The target is a RelE/ParE family toxin from a type II toxin-antitoxin system of Microcystis, and the binder is a nanobody, numbered sequentially along its chain.

Target sequence: MKSKSSIGIGPIFQRDLFNLPKSEAGAALKTFRKISQLTWEQSGQDQGLKWEKINSKKGQKGENLYSFIIRQKYRAIAAREGDYLRILSLHSDYAIAYQ

Starting nanobody: QVQLVESGGGLVQAGGSLRLSCTASGRTLRILFSAWFRQAPGKEREFLATVQQEKNSAYYMDSVKGRFTISRDKGKNTVYLQMDSLKPEDTAVYYCTALIYRGFLEIYWGQGTQVTVSS

Backbone model:
Amino acid sequence: MKSKSSIGIGPIFQRDLFNLPKSEAGAALKTFRKISQLTWEQSGQDQGLKWEKINSKKGQKGENLYSFIIRQKYRAIAAREGDYLRILSLHSDYAIAYQ
Amino acid sequence: QVQLVESGGGLVQAGGSLRLSCTASGRTLRILFSAWFRQAPGKEREFLATVQQEKNSAYYMDSVKGRFTISRDKGKNTVYLQMDSLKPEDTAVYYCTALIYRGFLEIYWGQGTQVTVSS
């Protein structure tokens, strides 16, 4: 039986989260709650999250990196270790999120 | 209800120091992160520093690194901003903010405290 995702928040994302307008920050927090209620496989099937693997780089420990969408506007970058997702950064420019 | 209350602002001469405090009032189950921002008239709000509550680890923007120190008192639900070597360009309203878990995650902001640095 597969476990639901658990979420951590890195320091760069902390800055990004605090810089958002209140409604956008609320949307981000709701998105994290949604992800935490799903297994990784269920998250990949969710049409609103639009998870994408980032092949151009790895996390500091060699983790695979992924992006997902918040409010159809922002992409968040996460490092994945099994059922644990660490949210690393937030971007509004799609091209920058993948570099 | 959770409220963040700042104190410690005021008028200071260039080169001086101030220590700002921000206390979360009410019953908080867990403060995850606290941060300081500032906003000068006619300018965008500027992120300054953040501290993780559990690890007491801090991150600073370059504009204040080496002059400002963020810290926290875990037992008092209080975060501090020690501001040294103050410059007139540091004049702003300073806001504290925190990400707090109380059965759900929510961001809280203080009302702000004025810091004025005279030349």
């Amino acid at each position: 039986m597969k476990s639901k995702s658990s979420i951590g928040i890195g320091p760069i994302f902390q800055r990004d989260l605090f810089n958002l307008p209140k409604s956008e920050a609320g949307a981000a927090l709701k998105t994290f709650r949604k992800i935490s209620q799903l297994t990784w496989e269920q998250s990949g099937q969710d049409q609103g999250l639009k998870w994408e693997k980032i092949n151009s780089k790895k996390g500091q420990k060699g983790e695979n990196l992924y992006s997902f969408i918040i409010r159809q506007k922002y992409r968040a970058i996460a490092a994945r270790e099994g059922d644990y997702l660490r949210i690393l950064s937030l971007h509004s420019d799609y091209a920058i999120a993948y570099q | 209800q959770v409220q963040l209350v700042e104190s410690g602002g005021g008028l200071v001469q260039a080169g001086g120091s101030l220590r700002l405090s921000c206390t979360a009032s009410g019953r908080t189950l867990r403060i995850l992160f606290s941060a300081w921002f500032r906003q000068a008239p006619g300018k965008e709000r500027e992120f300054l520093a953040t501290v993780q509550q559990e690890k007491n680890s801090a991150y600073y923007m370059d504009s204040v690194k080496g002059r400002f120190t963020i810290s926290r008192d875990k037992g008092k639900n209080t975060v501090y901003l020690q501001m040294d070597s103050l410059k007139p360009e540091d004049t702003a309203v300073y806001y504290c903010t925190a990400l707090i878990y109380r059965g759900f995650l929510e961001i809280y902001w203080g009302q702000g405290t004025q810091v004025t640095v005279s030349s």

The site on the toxin combines strand residues G8 and I9 with helical residues P11, I12, Q14, R15, L17, F18, N19, A25, L29 and R33. All structures and effects on binding described here are computed, and none has been checked by experiment. Each mutant is compared with the parent sequence, meaning the best design so far.

The first mutant, T50S/L99I, comes out behind in the prediction. It removes a methyl group in CDR2 and shifts a side-chain branch in CDR3. Neither it nor the starting nanobody can be placed reliably on the toxin, so contacts cannot explain the difference.

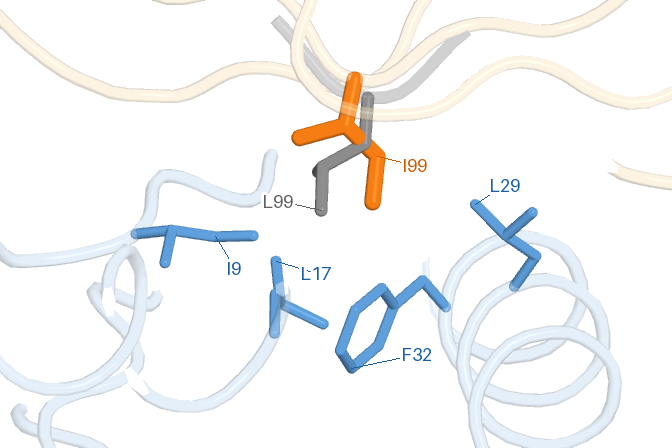
L99I near target I9, L17, L29 and F32, with the old binder laid onto the new pose (old side chain gray, new one orange, target residues blue). The close-ups each come from a single predicted structure, whose polar contacts are dashed; some don't hold up in repeat predictions, and the text doesn't count them.

L99I/I107W is also a poorer predicted binder. Both replacements lie in CDR3, and the tryptophan adds considerable bulk, but the binding mode is still too uncertain to blame either.

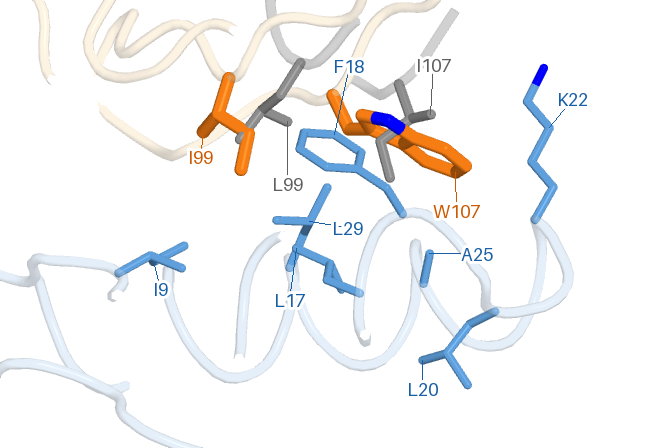
I107W and L99I near target I9, L17, F18, A25 and L29.

Y59H/L105I is expected to hurt as well. A smaller, more polar ring in CDR2 and a reshaped aliphatic side chain in CDR3 again yield no dependable complex to interpret.

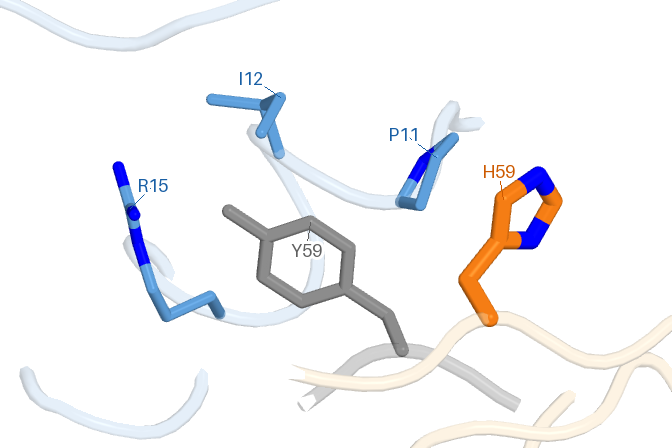
Y59H near target P11, I12 and R15.

T28G/F33L, both in CDR1, comes out ahead in the prediction and becomes the parent sequence. The nanobody now has a credible placement, with L33 resting against the target's Q14 and F18. G28 makes no lasting contact, though glycine may let the loop adopt a different shape. The credit cannot be divided between the two.

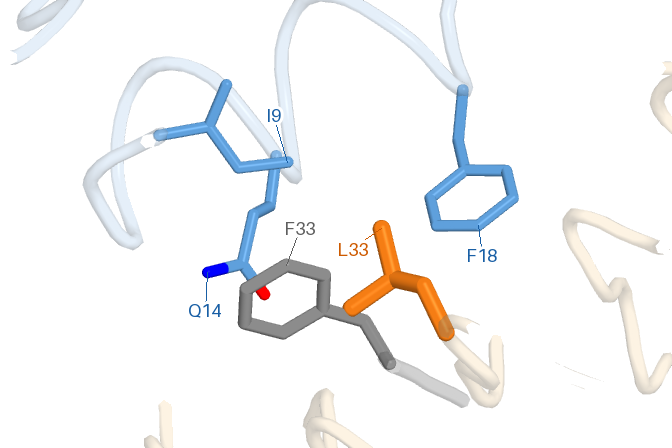
F33L near target I9, Q14 and F18.

L33E is a far poorer predicted binder. Leucine lay against the target's Q14 and F18, whereas with glutamate the placement becomes unreliable. The likely reason is that a carboxylate is costly to bury beside an aromatic ring without a charged partner.

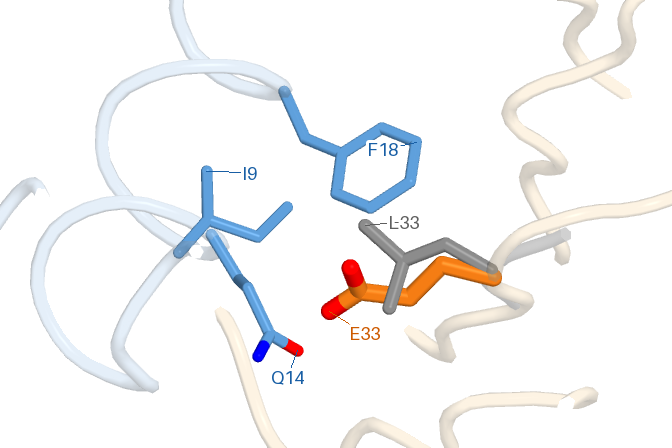
L33E laid onto the parent's pose, near target I9, Q14 and F18.

With L33F/N56G, the prediction is essentially unchanged, and the parent sequence stays. The restored phenylalanine keeps contact with the target's Q14 and trades F18 for I9, while binder T50 picks up target P11. Position 56 in CDR2 stays clear of the toxin. Since phenylalanine is workable here, the earlier gain may owe something to G28, although N56G clouds that comparison.

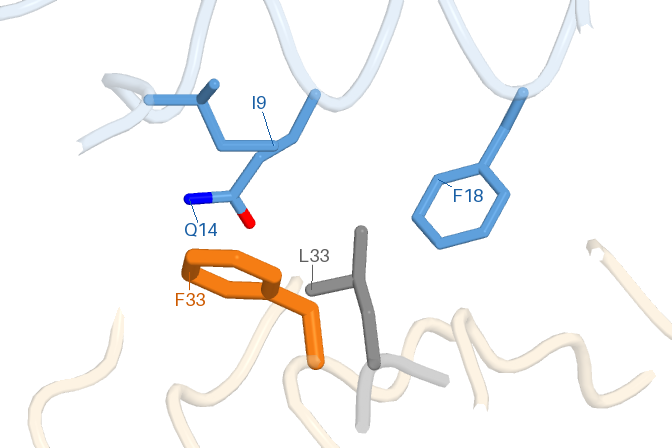
L33F near target I9, Q14 and F18.

L33F/I107F falls far behind in the prediction. In the parent, binder L33 meets the target's Q14 and F18, and I107 meets L17 and F18, but the mutant has no trustworthy placement. F33 was tolerated in the previous mutant, so suspicion falls on the ring at 107, which may be too large for its space.

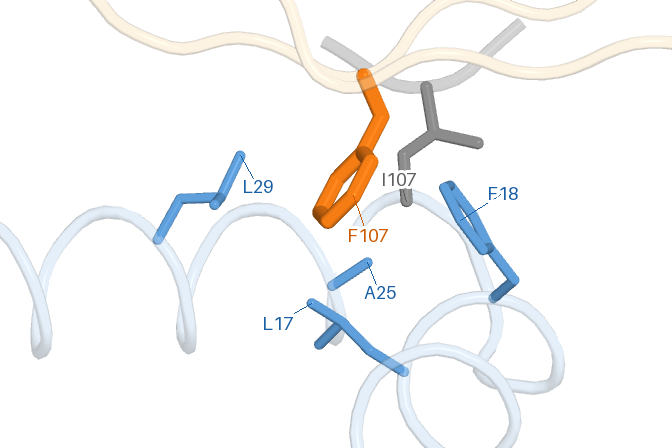
I107F near target L17, F18, A25 and L29.

L33I/F104D is superior by the computed score, and both replacements are carried forward. Isoleucine keeps leucine's contacts with the target's Q14 and F18 and adds I9. In CDR3, F104 had no persistent partner, while D104 grazes the target's R33. Broader nonpolar contact and a weak charge attraction are both plausible contributors, but neither is tested alone.

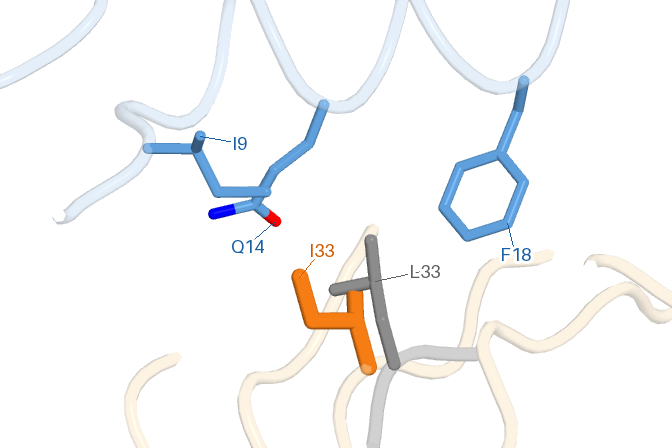
L33I near target I9, Q14 and F18.

K55S/I107M is expected to hurt badly. Binder position 55 in CDR2 is away from the toxin before and after. Methionine at 107 retains the target's L17 and F18 and even reaches A25, so lost contacts do not explain the result. A flexible chain may simply fit less snugly than compact isoleucine.

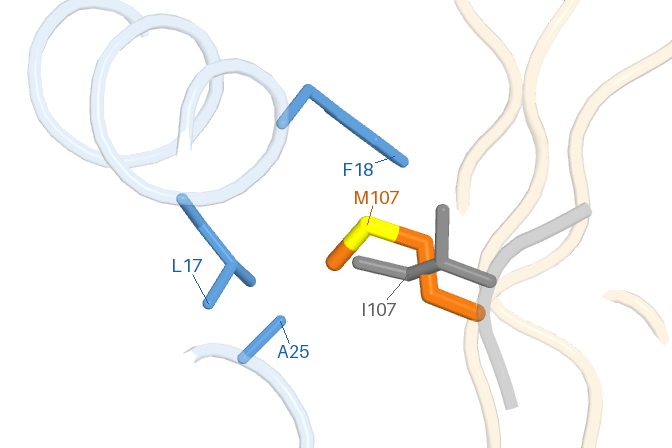
I107M near target L17, F18 and A25.

I33Y is a far better predicted binder and becomes the parent sequence. Tyrosine gives up isoleucine's contact with the target's F18, but still lies against I9 and Q14 and adds a hydrogen bond to the I9 backbone. The surrounding interface adjusts: binder R45 gains a hydrogen bond to target N19, and T50 meets P11. Meanwhile, binder F37 leaves target N19, Y59 leaves I12, and Q52 loses its own hydrogen bond to the I9 backbone. Tyrosine probably suits this spot because one side chain both covers nonpolar surface and satisfies a backbone polar group.

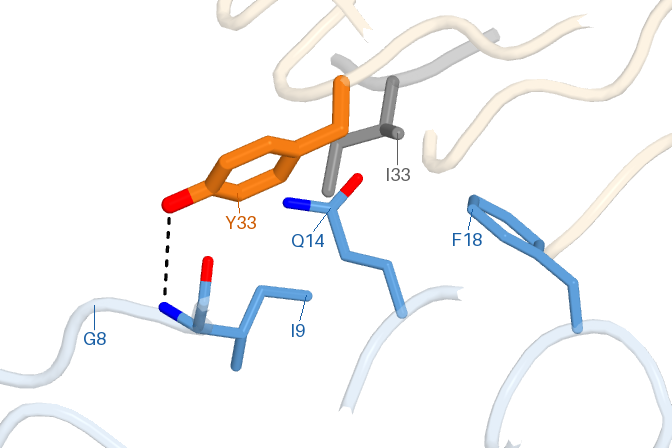
I33Y near target G8, I9, Q14 and F18.

Y33F/E54S proves far inferior by the computed score. The ring still touches the target's I9 and Q14, and binder F37 regains target N19, but the hydrogen bond to I9 disappears with the hydroxyl. Position 54 in CDR2 has no regular partner in either form, making the hydroxyl the likelier cause.

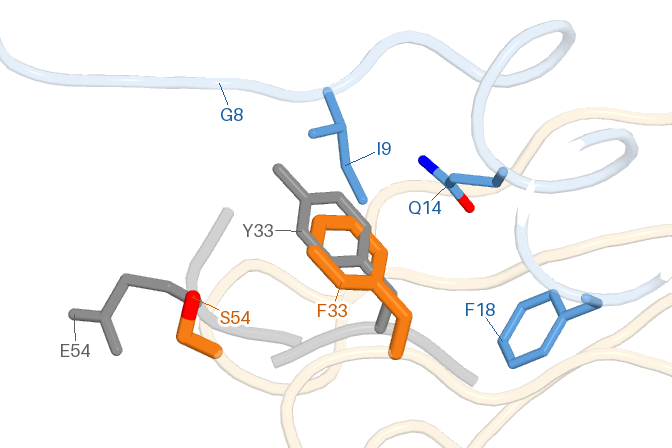
Y33F and E54S, with target G8, I9, Q14 and F18.

For Y59P/E106F, the prediction is a large step behind. Binder Y59 rested on the target's P11, a contact that proline loses, and proline may also distort the local backbone. Position 106 in CDR3 only brushes target L29 as either residue, so the new ring offers little compensation. Either replacement could contribute to the drop.

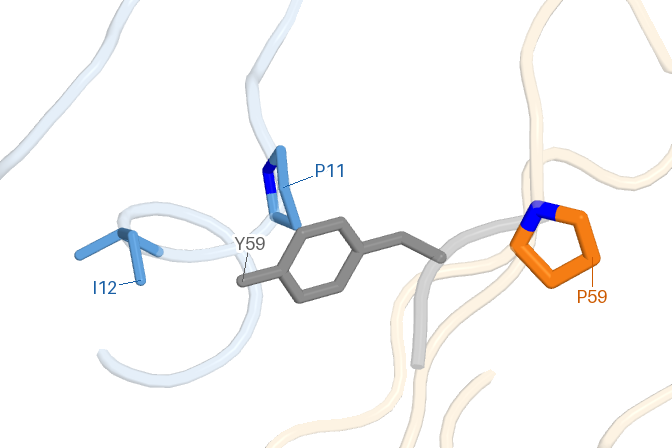
Y59P near target P11 and I12.

K55G makes no appreciable difference to the prediction and is not kept. Neither lysine nor glycine engages the toxin, although binder Y59 gains a contact with target I12. This tolerance suggests that methionine was the main liability in K55S/I107M.

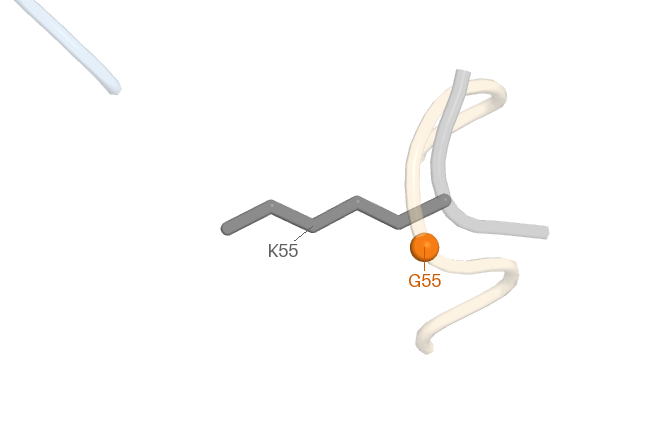
K55G, with no target residue close enough to be drawn.

I107L comes out far behind in the prediction. Isoleucine touches the target's L17, F18 and L29 in this parent, while leucine reaches only the first two. A new hydrogen bond from binder W109 to the backbone of target F18 does not make up the difference. The two side chains have the same size and similar hydrophobicity, so shape appears decisive, with isoleucine's branch next to the backbone giving the better fit.

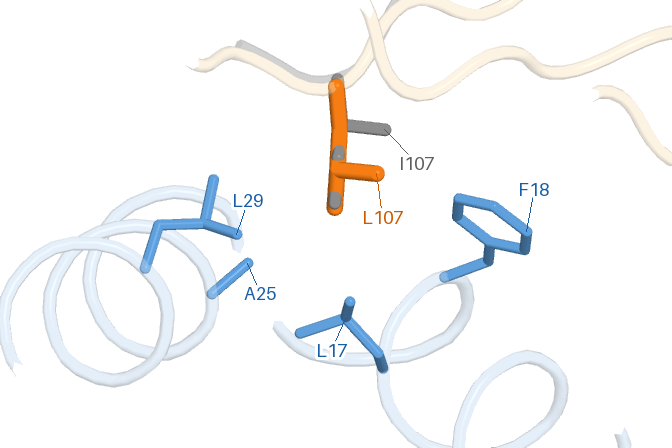
I107L near target L17, F18, A25 and L29.

Y33F/D104P is expected to hurt severely. F33 again keeps the target's I9 and Q14 but lacks the hydrogen bond, and proline at 104 loses the faint contact with target R33. Binder T50 also leaves target P11, while F37 gains N19. Two large drops sharing Y33F strengthen the case for the hydroxyl, although each includes a second replacement.

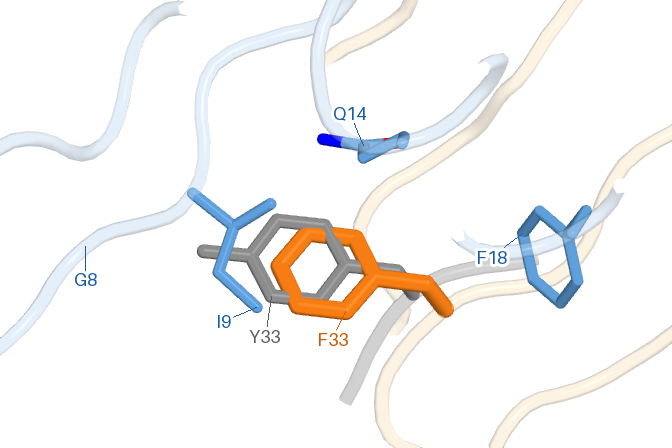
Y33F near target G8, I9, Q14 and F18.

Y33L/I107F is a much poorer predicted binder, with no reliable placement on the toxin. It removes the tyrosine that bonded to the target's I9 and the isoleucine that met L17, F18 and L29. Both changes may matter, and the result echoes the earlier mutant carrying F107.

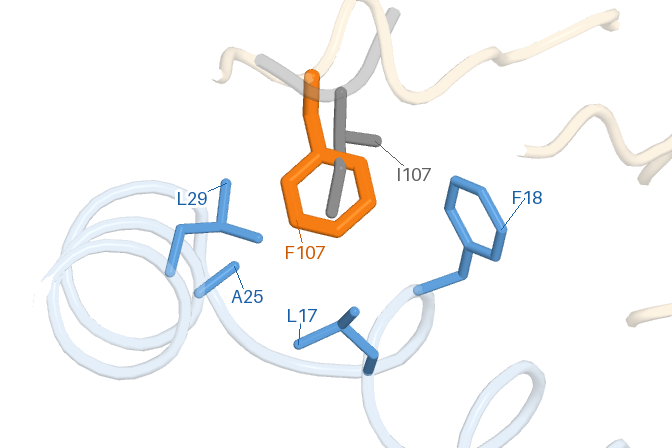
I107F near target L17, F18, A25 and L29.

T97D, at the base of CDR3, is inferior by the computed score. Aspartate touches the target's F18 just as threonine did. Binder W109 swaps its nonpolar contact with that residue for a backbone hydrogen bond, and F37 gains target R15 and N19. Those additions are apparently outweighed by placing a charge beside an aromatic ring and disturbing the side chains around it.

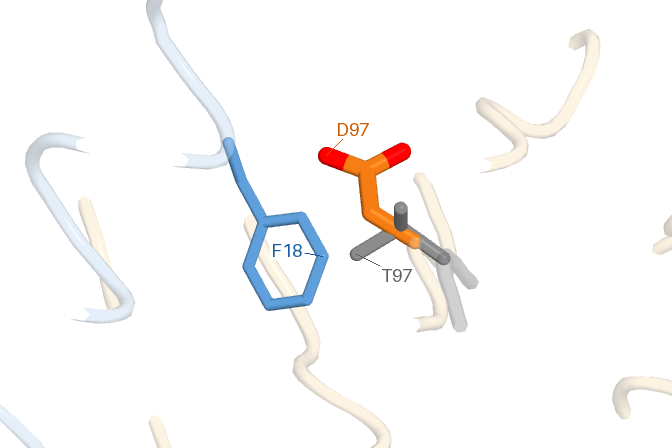
T97D near target F18.

The best design overall carries T28G/F33Y/F104D relative to the start. It is a far better predicted binder than the starting nanobody, and its interface is modeled with confidence.

Final nanobody: QVQLVESGGGLVQAGGSLRLSCTASGRGLRILYSAWFRQAPGKEREFLATVQQEKNSAYYMDSVKGRFTISRDKGKNTVYLQMDSLKPEDTAVYYCTALIYRGDLEIYWGQGTQVTVSS

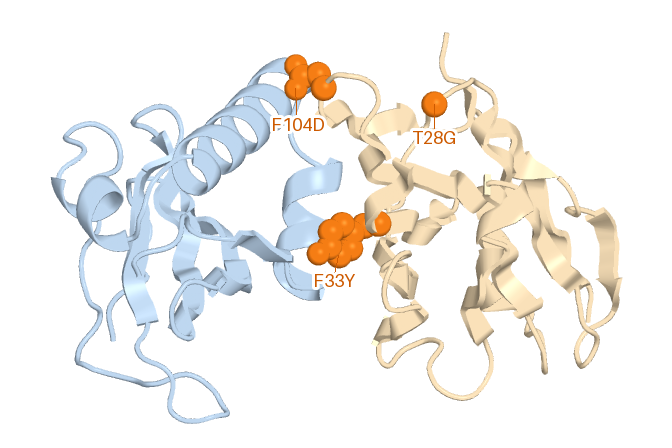
The whole final complex, with the target pale blue, the binder pale orange and the side chains that differ from the start as orange spheres.

The predictions favor a binder that surrounds the target's F18 with uncharged, largely nonpolar side chains, here A35, F37, T97, L99, I107 and W109. Binder position 107 is best served by isoleucine, which also reaches target L17 and L29. Position 33 favors tyrosine, which lies against target I9 and Q14 and hydrogen-bonds to the I9 backbone.

Around this core, binder T50 and Y59 cover target P11, T50 hydrogen-bonds to Q14, and framework residues F47 and R45 engage R15 and N19, respectively. None of these binder residues is varied alone, so their preferences are less certain, as are the separate benefits of G28 and D104. Binder position 55, by contrast, can lose its side chain with little predicted effect.

The predictions argue against acidic residues beside the target's F18, at binder positions 33 or 97, and against losing the hydroxyl of Y33. They also disfavor replacing I107, whether with its isomer leucine or, on less direct evidence, with methionine or an aromatic ring.